Designing a minibinder against a bacterial multi-ubiquitin domain-containing protein

The target is a bacterial multi-ubiquitin domain-containing protein, possibly just one domain of it: MTDTEDERREIAELKHDAAELERDIEELEELIDLEEQAKAGQKPKKAKKYRLRIDKEKKVVEVHQMTGTQILALVNKAPDKYLLSMKVHGAGFQPVAPDQVVVFHVDHVERFQTLALDPSEG

The starting binder is a helical design of 89 residues: SIEERLEFLRENLEYMRKMIRKLRRFVEAGKDKDVLMKEFLGLFKSYERQKKALDKLVSKSEEARELAKEFEEVEKEAEEVEKMLRAGQ

The site is built from target strands, including L83, S85, F93 to P95 and Q113 to A116, with loop residues such as P98 and L117 and the helical P119 alongside. The binder meets it with its first two helices. All structures and binding effects here are predicted by computation, and none is an experimental finding. Each variant carries swaps in the binder and is compared with the baseline, the best design up to that point.

We begin with N12->F/Y15->W/R49->Q. Here's the takeaway: predicted binding deteriorates sharply. In the baseline, binder N12 and Y15 hydrogen-bond to target S85 and Q94, and both rest on target P95, while binder R49 bonds to the backbone of target P79 and Y82. The variant has no reliable pose, so its new contacts are unknown. Phenylalanine cannot make the S85 bond, and tryptophan lacks tyrosine's hydroxyl, but the blame cannot be divided among the swaps.

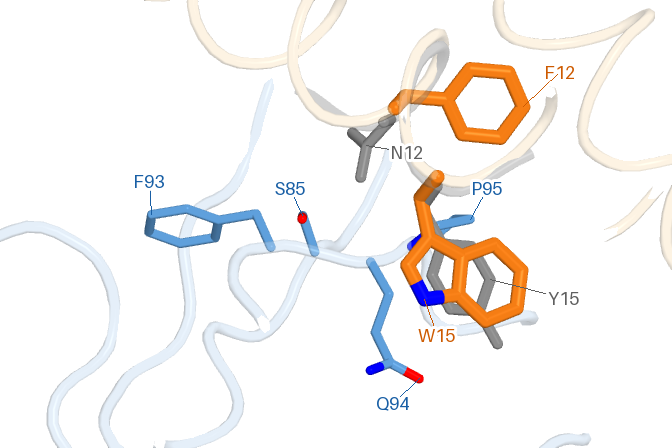
Y15->W and N12->F are laid onto the baseline pose near target S85, F93, Q94 and P95, with old side chains gray, new ones orange and target residues blue. The close-ups each come from a single predicted structure, whose polar contacts are dashed; the description keeps to bonds found in a majority of the models.

As far as binding the target goes, E11->T/N12->D/M16->K is predicted to be strongly detrimental. In the baseline's first helix, E11 lies against target F93 and M16 only grazes target P95. The variant cannot be placed with confidence. It puts charges at positions 12 and 16, both near that nonpolar proline ring, and shedding water from charged groups may be costly there.

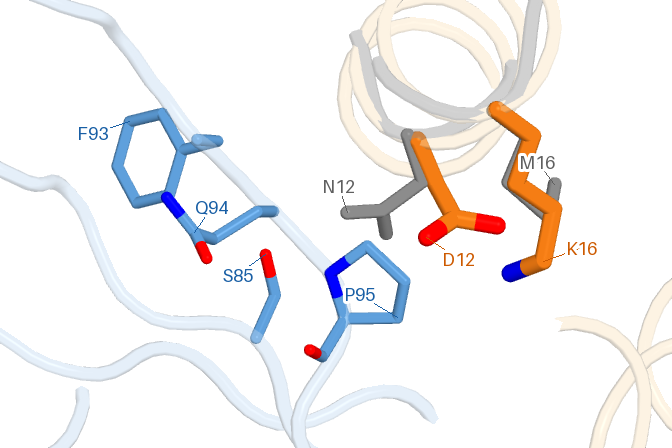
N12->D and M16->K are overlaid on the baseline pose beside target S85, F93, Q94 and P95.

E11->R/Y15->R/K56->A seems, by prediction, to diminish affinity greatly. No dependable pose emerges. Arginine reverses the binder's charge beside target F93 and replaces the flat ring that covered target Q94 and P95. On helix 2, alanine is probably too short to reach target P119 as K56 did.

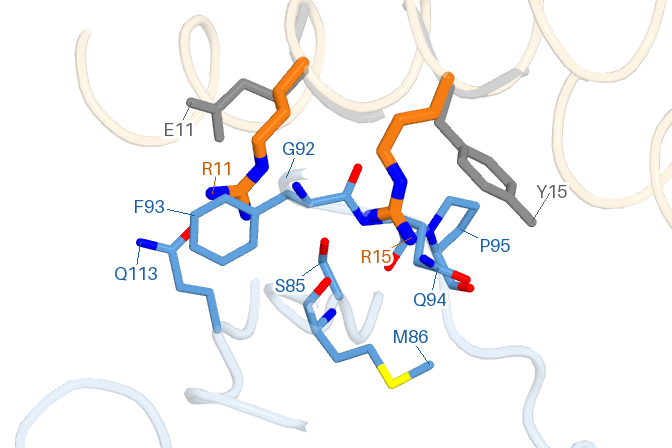
Y15->R and E11->R are superimposed on the baseline pose near target F93, Q94 and P95.

Here's the takeaway for F8->W/G42->N/R49->M: predicted binding improves greatly, and this becomes the baseline. Binder W8 covers the same target residues as F8 did, L83, S85, Q113, T114 and L115, and its larger ring plausibly fills that patch of strand better. On helix 2, N42 reaches target A97 and Q100, where glycine had no steady contact. M49 gives up arginine's backbone bonds but stays against target L83 and P98, nonpolar partners that suit methionine.

The neighbors adjust too. Binder R5 and E11 gain hydrogen bonds to the backbone of target L117 and F93, respectively, and M16 settles onto target P95, while binder L9 and L57 ease away from target L115 and P119. The credit belongs to the swaps as a group.

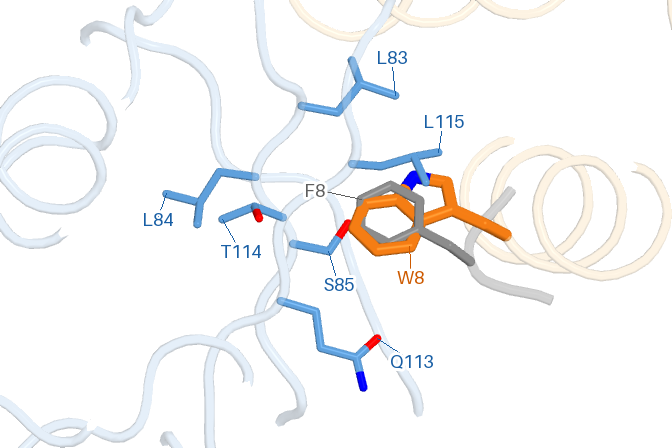
F8->W is shown with target L83, S85, Q113, T114 and L115.

As far as modelled binding goes, W8->S/Y15->L/K45->Y is highly detrimental. The pose becomes uncertain. Serine offers almost none of the surface that binder W8 spread across the target strands, and leucine cannot repeat Y15's hydrogen bond to target Q94. Binder K45, which leaned on target P98, also trades a flexible chain for a bulky ring.

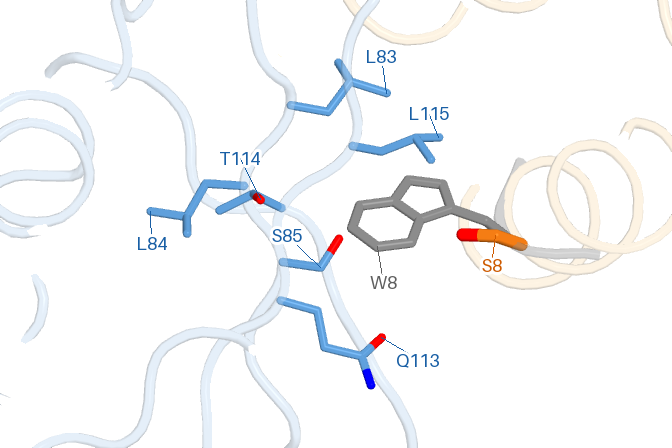
W8->S is placed on the baseline pose among target L83, S85, Q113, T114 and L115.

W8->L/S46->F/K56->A is expected to diminish affinity severely. There is no trustworthy pose to inspect. Leucine keeps binder position 8 nonpolar, but may be a poor substitute for a broad, flat ring. Phenylalanine could also crowd target P95, which the small binder S46 already touches, and alanine likely forfeits K56's contact with target L117, D118 and P119.

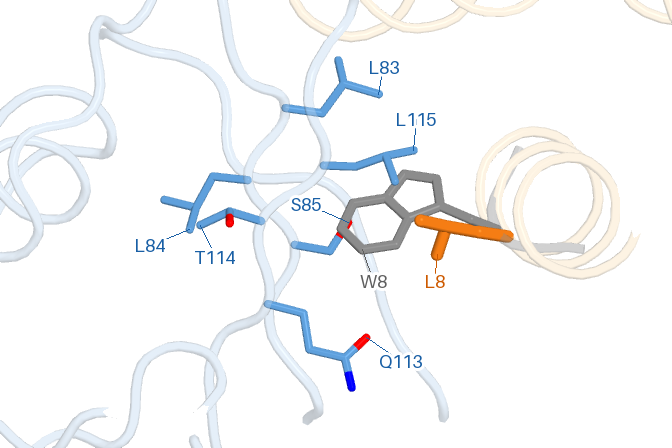
W8->L is overlaid on the baseline pose next to target L83, S85, Q113, T114 and L115.

Here's the takeaway for E11->L/Q50->K/A53->L: computed binding deteriorates badly. The variant finds no convincing pose. Leucine's side chain cannot make binder E11's hydrogen bond to the backbone of target F93. On helix 2, lysine brings a charge to where Q50 met target L83, and leucine adds bulk where a single methyl group already reaches target L117.

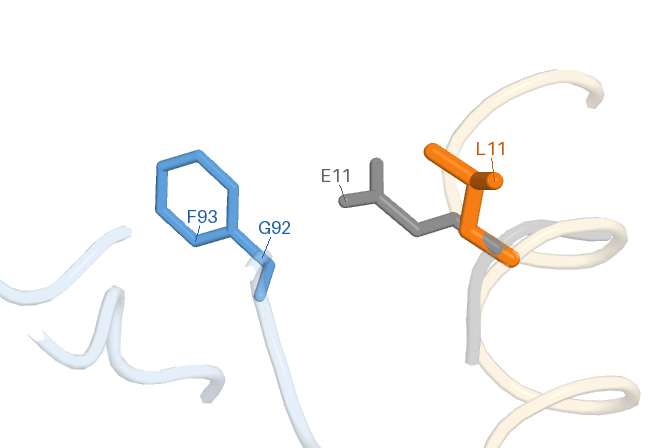
E11->L is laid onto the baseline pose beside target G92 and F93.

As far as binding the target goes, N12->V/K56->R is predicted to be very detrimental. Its placement is unresolved. Valine cannot hydrogen-bond to target S85 as binder N12 does, and its branched shape is a poor fit for helices. Arginine keeps K56's positive charge near target D118 and looks the milder swap, though the pair does not let us check that.

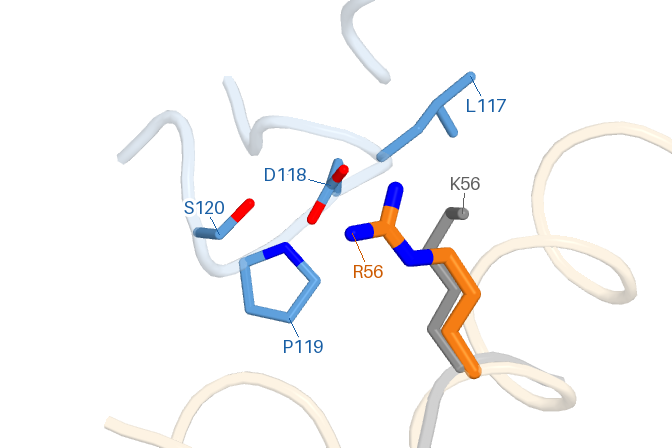
K56->R is superimposed on the baseline pose near target L117, D118 and P119.

N42->K/A53->G seems to diminish predicted affinity by a wide margin. Again no pose is reliable. Lysine replaces the compact, neutral amide that sat against target A97 and Q100. Glycine removes the methyl group that touched target L117, and because glycine makes a backbone more flexible, it may also loosen the binder's second helix.

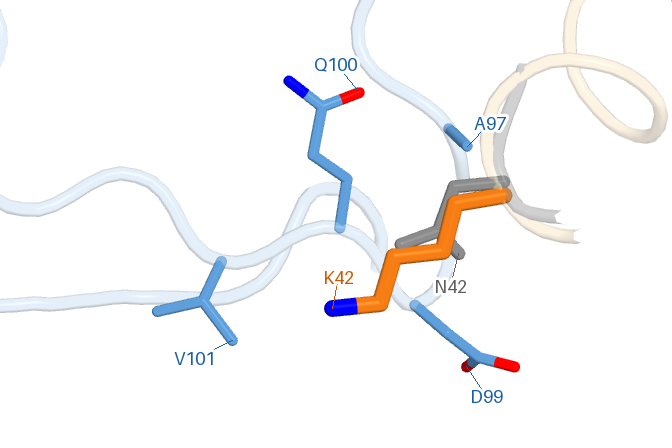
N42->K is placed on the baseline pose near target A97, D99 and Q100.

Here's the takeaway for R5->K/N12->Q/L57->I: predicted binding deteriorates steeply. The swaps look conservative, yet the pose is no longer secure. Binder R5 lies on target L115 and P119 and bonds to the backbone of target A116 and L117. Lysine keeps the charge but lacks arginine's forked array of hydrogen-bond donors. Glutamine's extra carbon may misplace the amide that met target S85. Binder L57 only brushed target P119, so it had little contact to lose.

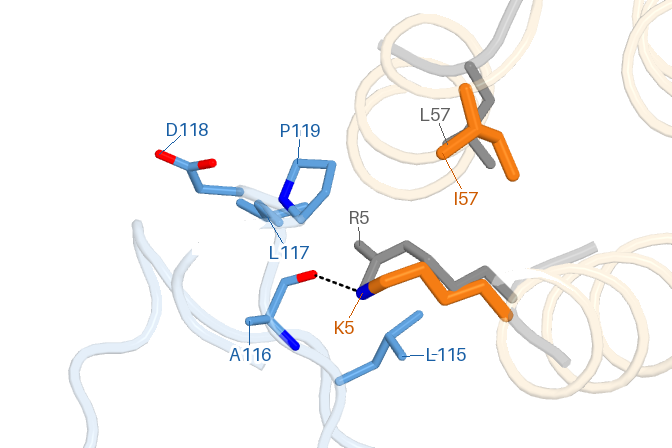
R5->K and L57->I are shown with the target stretch from L115 to P119.

As far as computed binding goes, R5->A/N12->S/A53->V is heavily detrimental. No firm pose results. Alanine removes both the reach and the donors of binder R5. Serine can form hydrogen bonds, but may be too short to span target S85 and P95. Valine adds a branch next to target L117, where alanine may already fill the space.

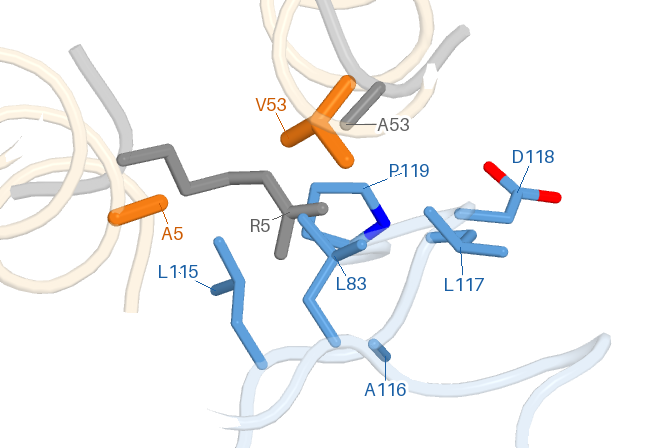
R5->A and A53->V appear beside target L83 and L115 to P119.

R5->F/M16->V/Q50->M is predicted to diminish affinity substantially. The variant has no well-defined pose. All the new side chains are nonpolar, which might seem apt beside target L115, P95 and L83. But phenylalanine has nothing to donate to the target backbone, and valine may fall short of the proline that binder M16 reached.

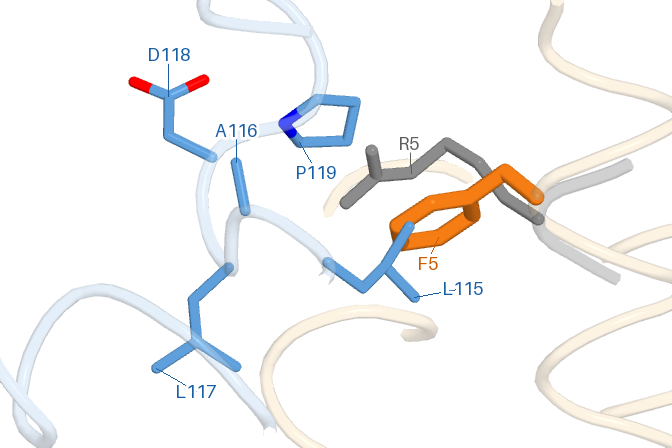
R5->F is shown against target L115, A116, L117, D118 and P119.

Here's the takeaway for R5->W/Y15->F: modelled binding deteriorates markedly. The pose is too uncertain to give new contacts. Tryptophan has one donor fixed in a rigid ring, unlikely to serve both target A116 and L117. Phenylalanine keeps the ring of binder Y15 but drops the hydroxyl, presumably losing the bond to target Q94.

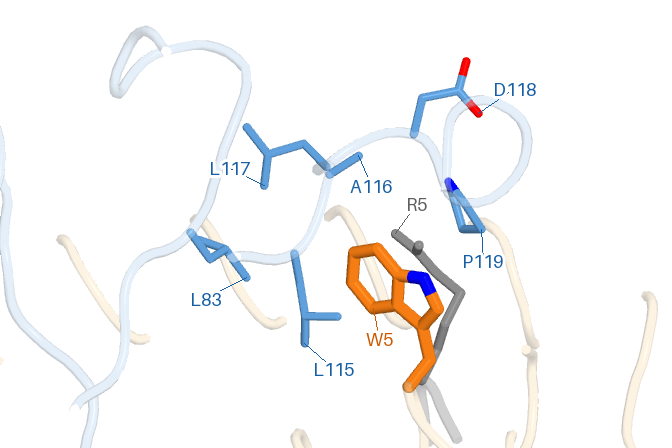
R5->W is drawn with target L83 and L115 to P119.

As far as binding the target goes, M16->I/Q50->A is predicted to be beneficial, and both swaps enter the baseline. Binder I16 rests on target P95 as methionine did, and a less flexible side chain may pay less to be held there. A50 scarcely meets target L83, which glutamine pressed against, so the gain may come from clearing a polar group off a nonpolar surface, or from alanine's preference for helices. Binder K45 adds contact with target A97, while K56 loses target L117. Neither swap is tested alone.

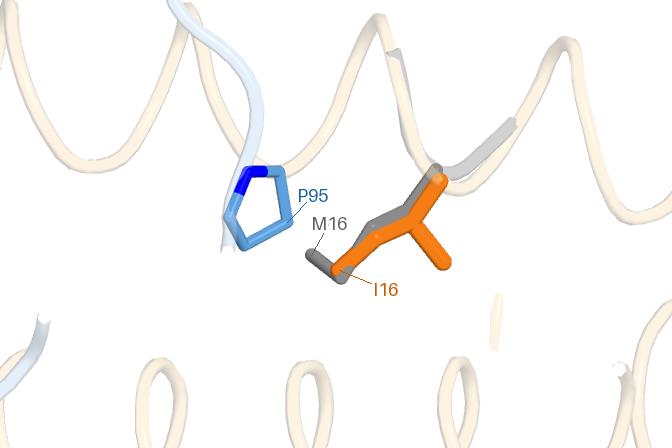
M16->I is shown next to target P95.

E7->K/F26->D/E75->K seems to enhance predicted affinity, and this variant becomes the baseline. Positions 7 and 26 lie on binder helix 1 and position 75 on helix 3, and none has steady target contact before or after. Binder E11 even loses its bond to the backbone of target F93. The contacts do not explain the gain, though the more positive net charge or an effect on the binder's fold might contribute.

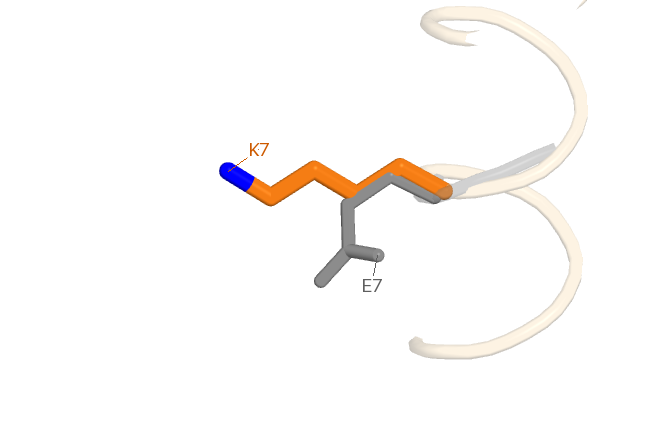
E7->K is shown with no target residue close enough to draw.

Here's the takeaway for R5->Q/Y15->F: predicted binding deteriorates drastically. The variant cannot be positioned reliably. Glutamine has donors, but it is neutral and shorter than arginine, so it may not reach the backbone of target A116 and L117. Binder position 15 again lacks a hydroxyl for target Q94, so hydrogen bonds are at risk in two separate places.

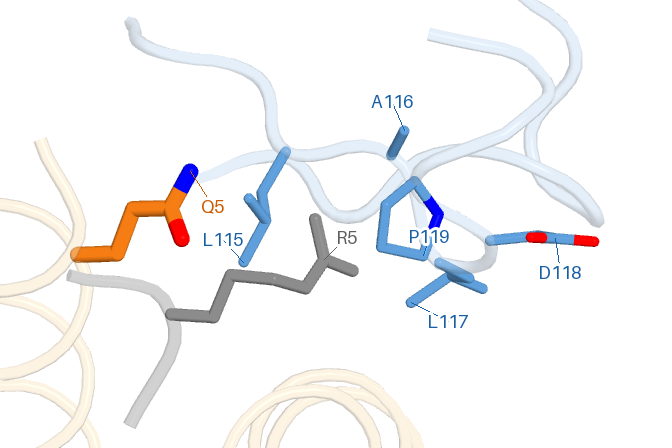
R5->Q is shown alongside target L115 to P119.

As far as modelled binding goes, R5->Q/N12->D is strongly detrimental. Here we do have new contacts to read. Binder Q5 still touches target L115, but loses P119 and the backbone bonds to A116 and L117. Binder D12 keeps asparagine's bond to target S85 and its contact with P95, and binder M49 picks up target L117. The visible damage points to position 5, although aspartate's charge could carry a cost that contacts do not show.

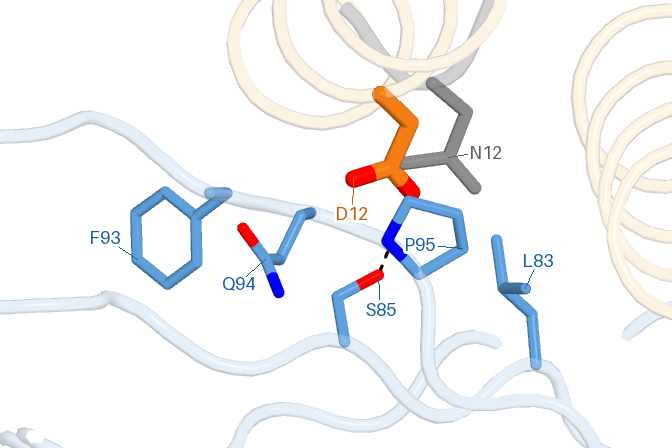
N12->D is shown with target L83, S85, F93, Q94 and P95.

R5->I/E11->Y/I16->N is expected to diminish affinity greatly. No credible pose is found. Isoleucine cannot supply binder R5's hydrogen bonds, and asparagine puts a polar amide where I16 gave target P95 a nonpolar partner. Tyrosine adds a large ring where binder E11 now only skims target F93, with unknown effect.

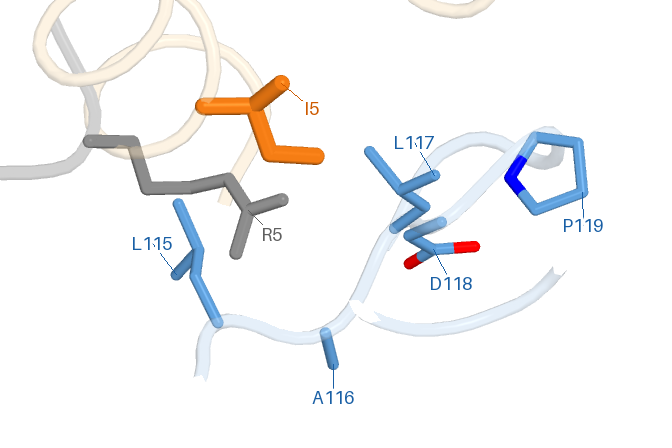
R5->I is drawn beside target L115, A116, L117, D118 and P119.

The best design overall carries E7->K/F8->W/M16->I/F26->D/G42->N/R49->M/Q50->A/E75->K. It is predicted to bind far better than the start, with a confidently modelled interface: SIEERLKWLRENLEYIRKMIRKLRRDVEAGKDKDVLMKEFLNLFKSYEMAKKALDKLVSKSEEARELAKEFEEVKKEAEEVEKMLRAGQ

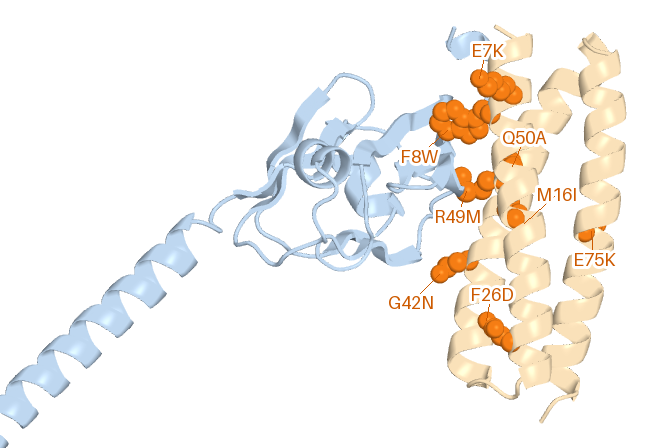
The whole final complex shows the target in pale blue, the binder in pale orange and the side chains that differ from the start as orange spheres.

What does this target want from a binder? Swaps always come in groups, so each preference is an inference. On binder helix 1, the predictions favor arginine at 5, bonding to the backbone of target A116 and L117, and a broad aromatic ring at 8, with tryptophan spread over target L83, S85 and Q113 to L115. They favor asparagine at 12 for target S85, tyrosine at 15 for target Q94, and a nonpolar side chain such as isoleucine at 16, all three gathered around target P95.

On binder helix 2, they favor asparagine at 42 against target A97 and Q100, methionine at 49 on target L83 and P98, and small side chains nearby: serine at 46 and alanine at 50 and 53. Binder lysines 45 and 56 complete the interface, at target A97 and P98 and at target D118 and P119.

The predictions argue against shrinking the ring at binder position 8, putting polar or charged groups at 16, or adding bulk at 46 and 53. Every variant that changes binder R5, E11, N12, Y15, A53 or K56 fares far worse, though E11's contact is faint in the final design and its partners in those variants may be responsible. Above all, the predictions favor keeping the hydrogen-bonding side chains at 5, 12 and 15, where even close chemical relatives appear only in much poorer designs.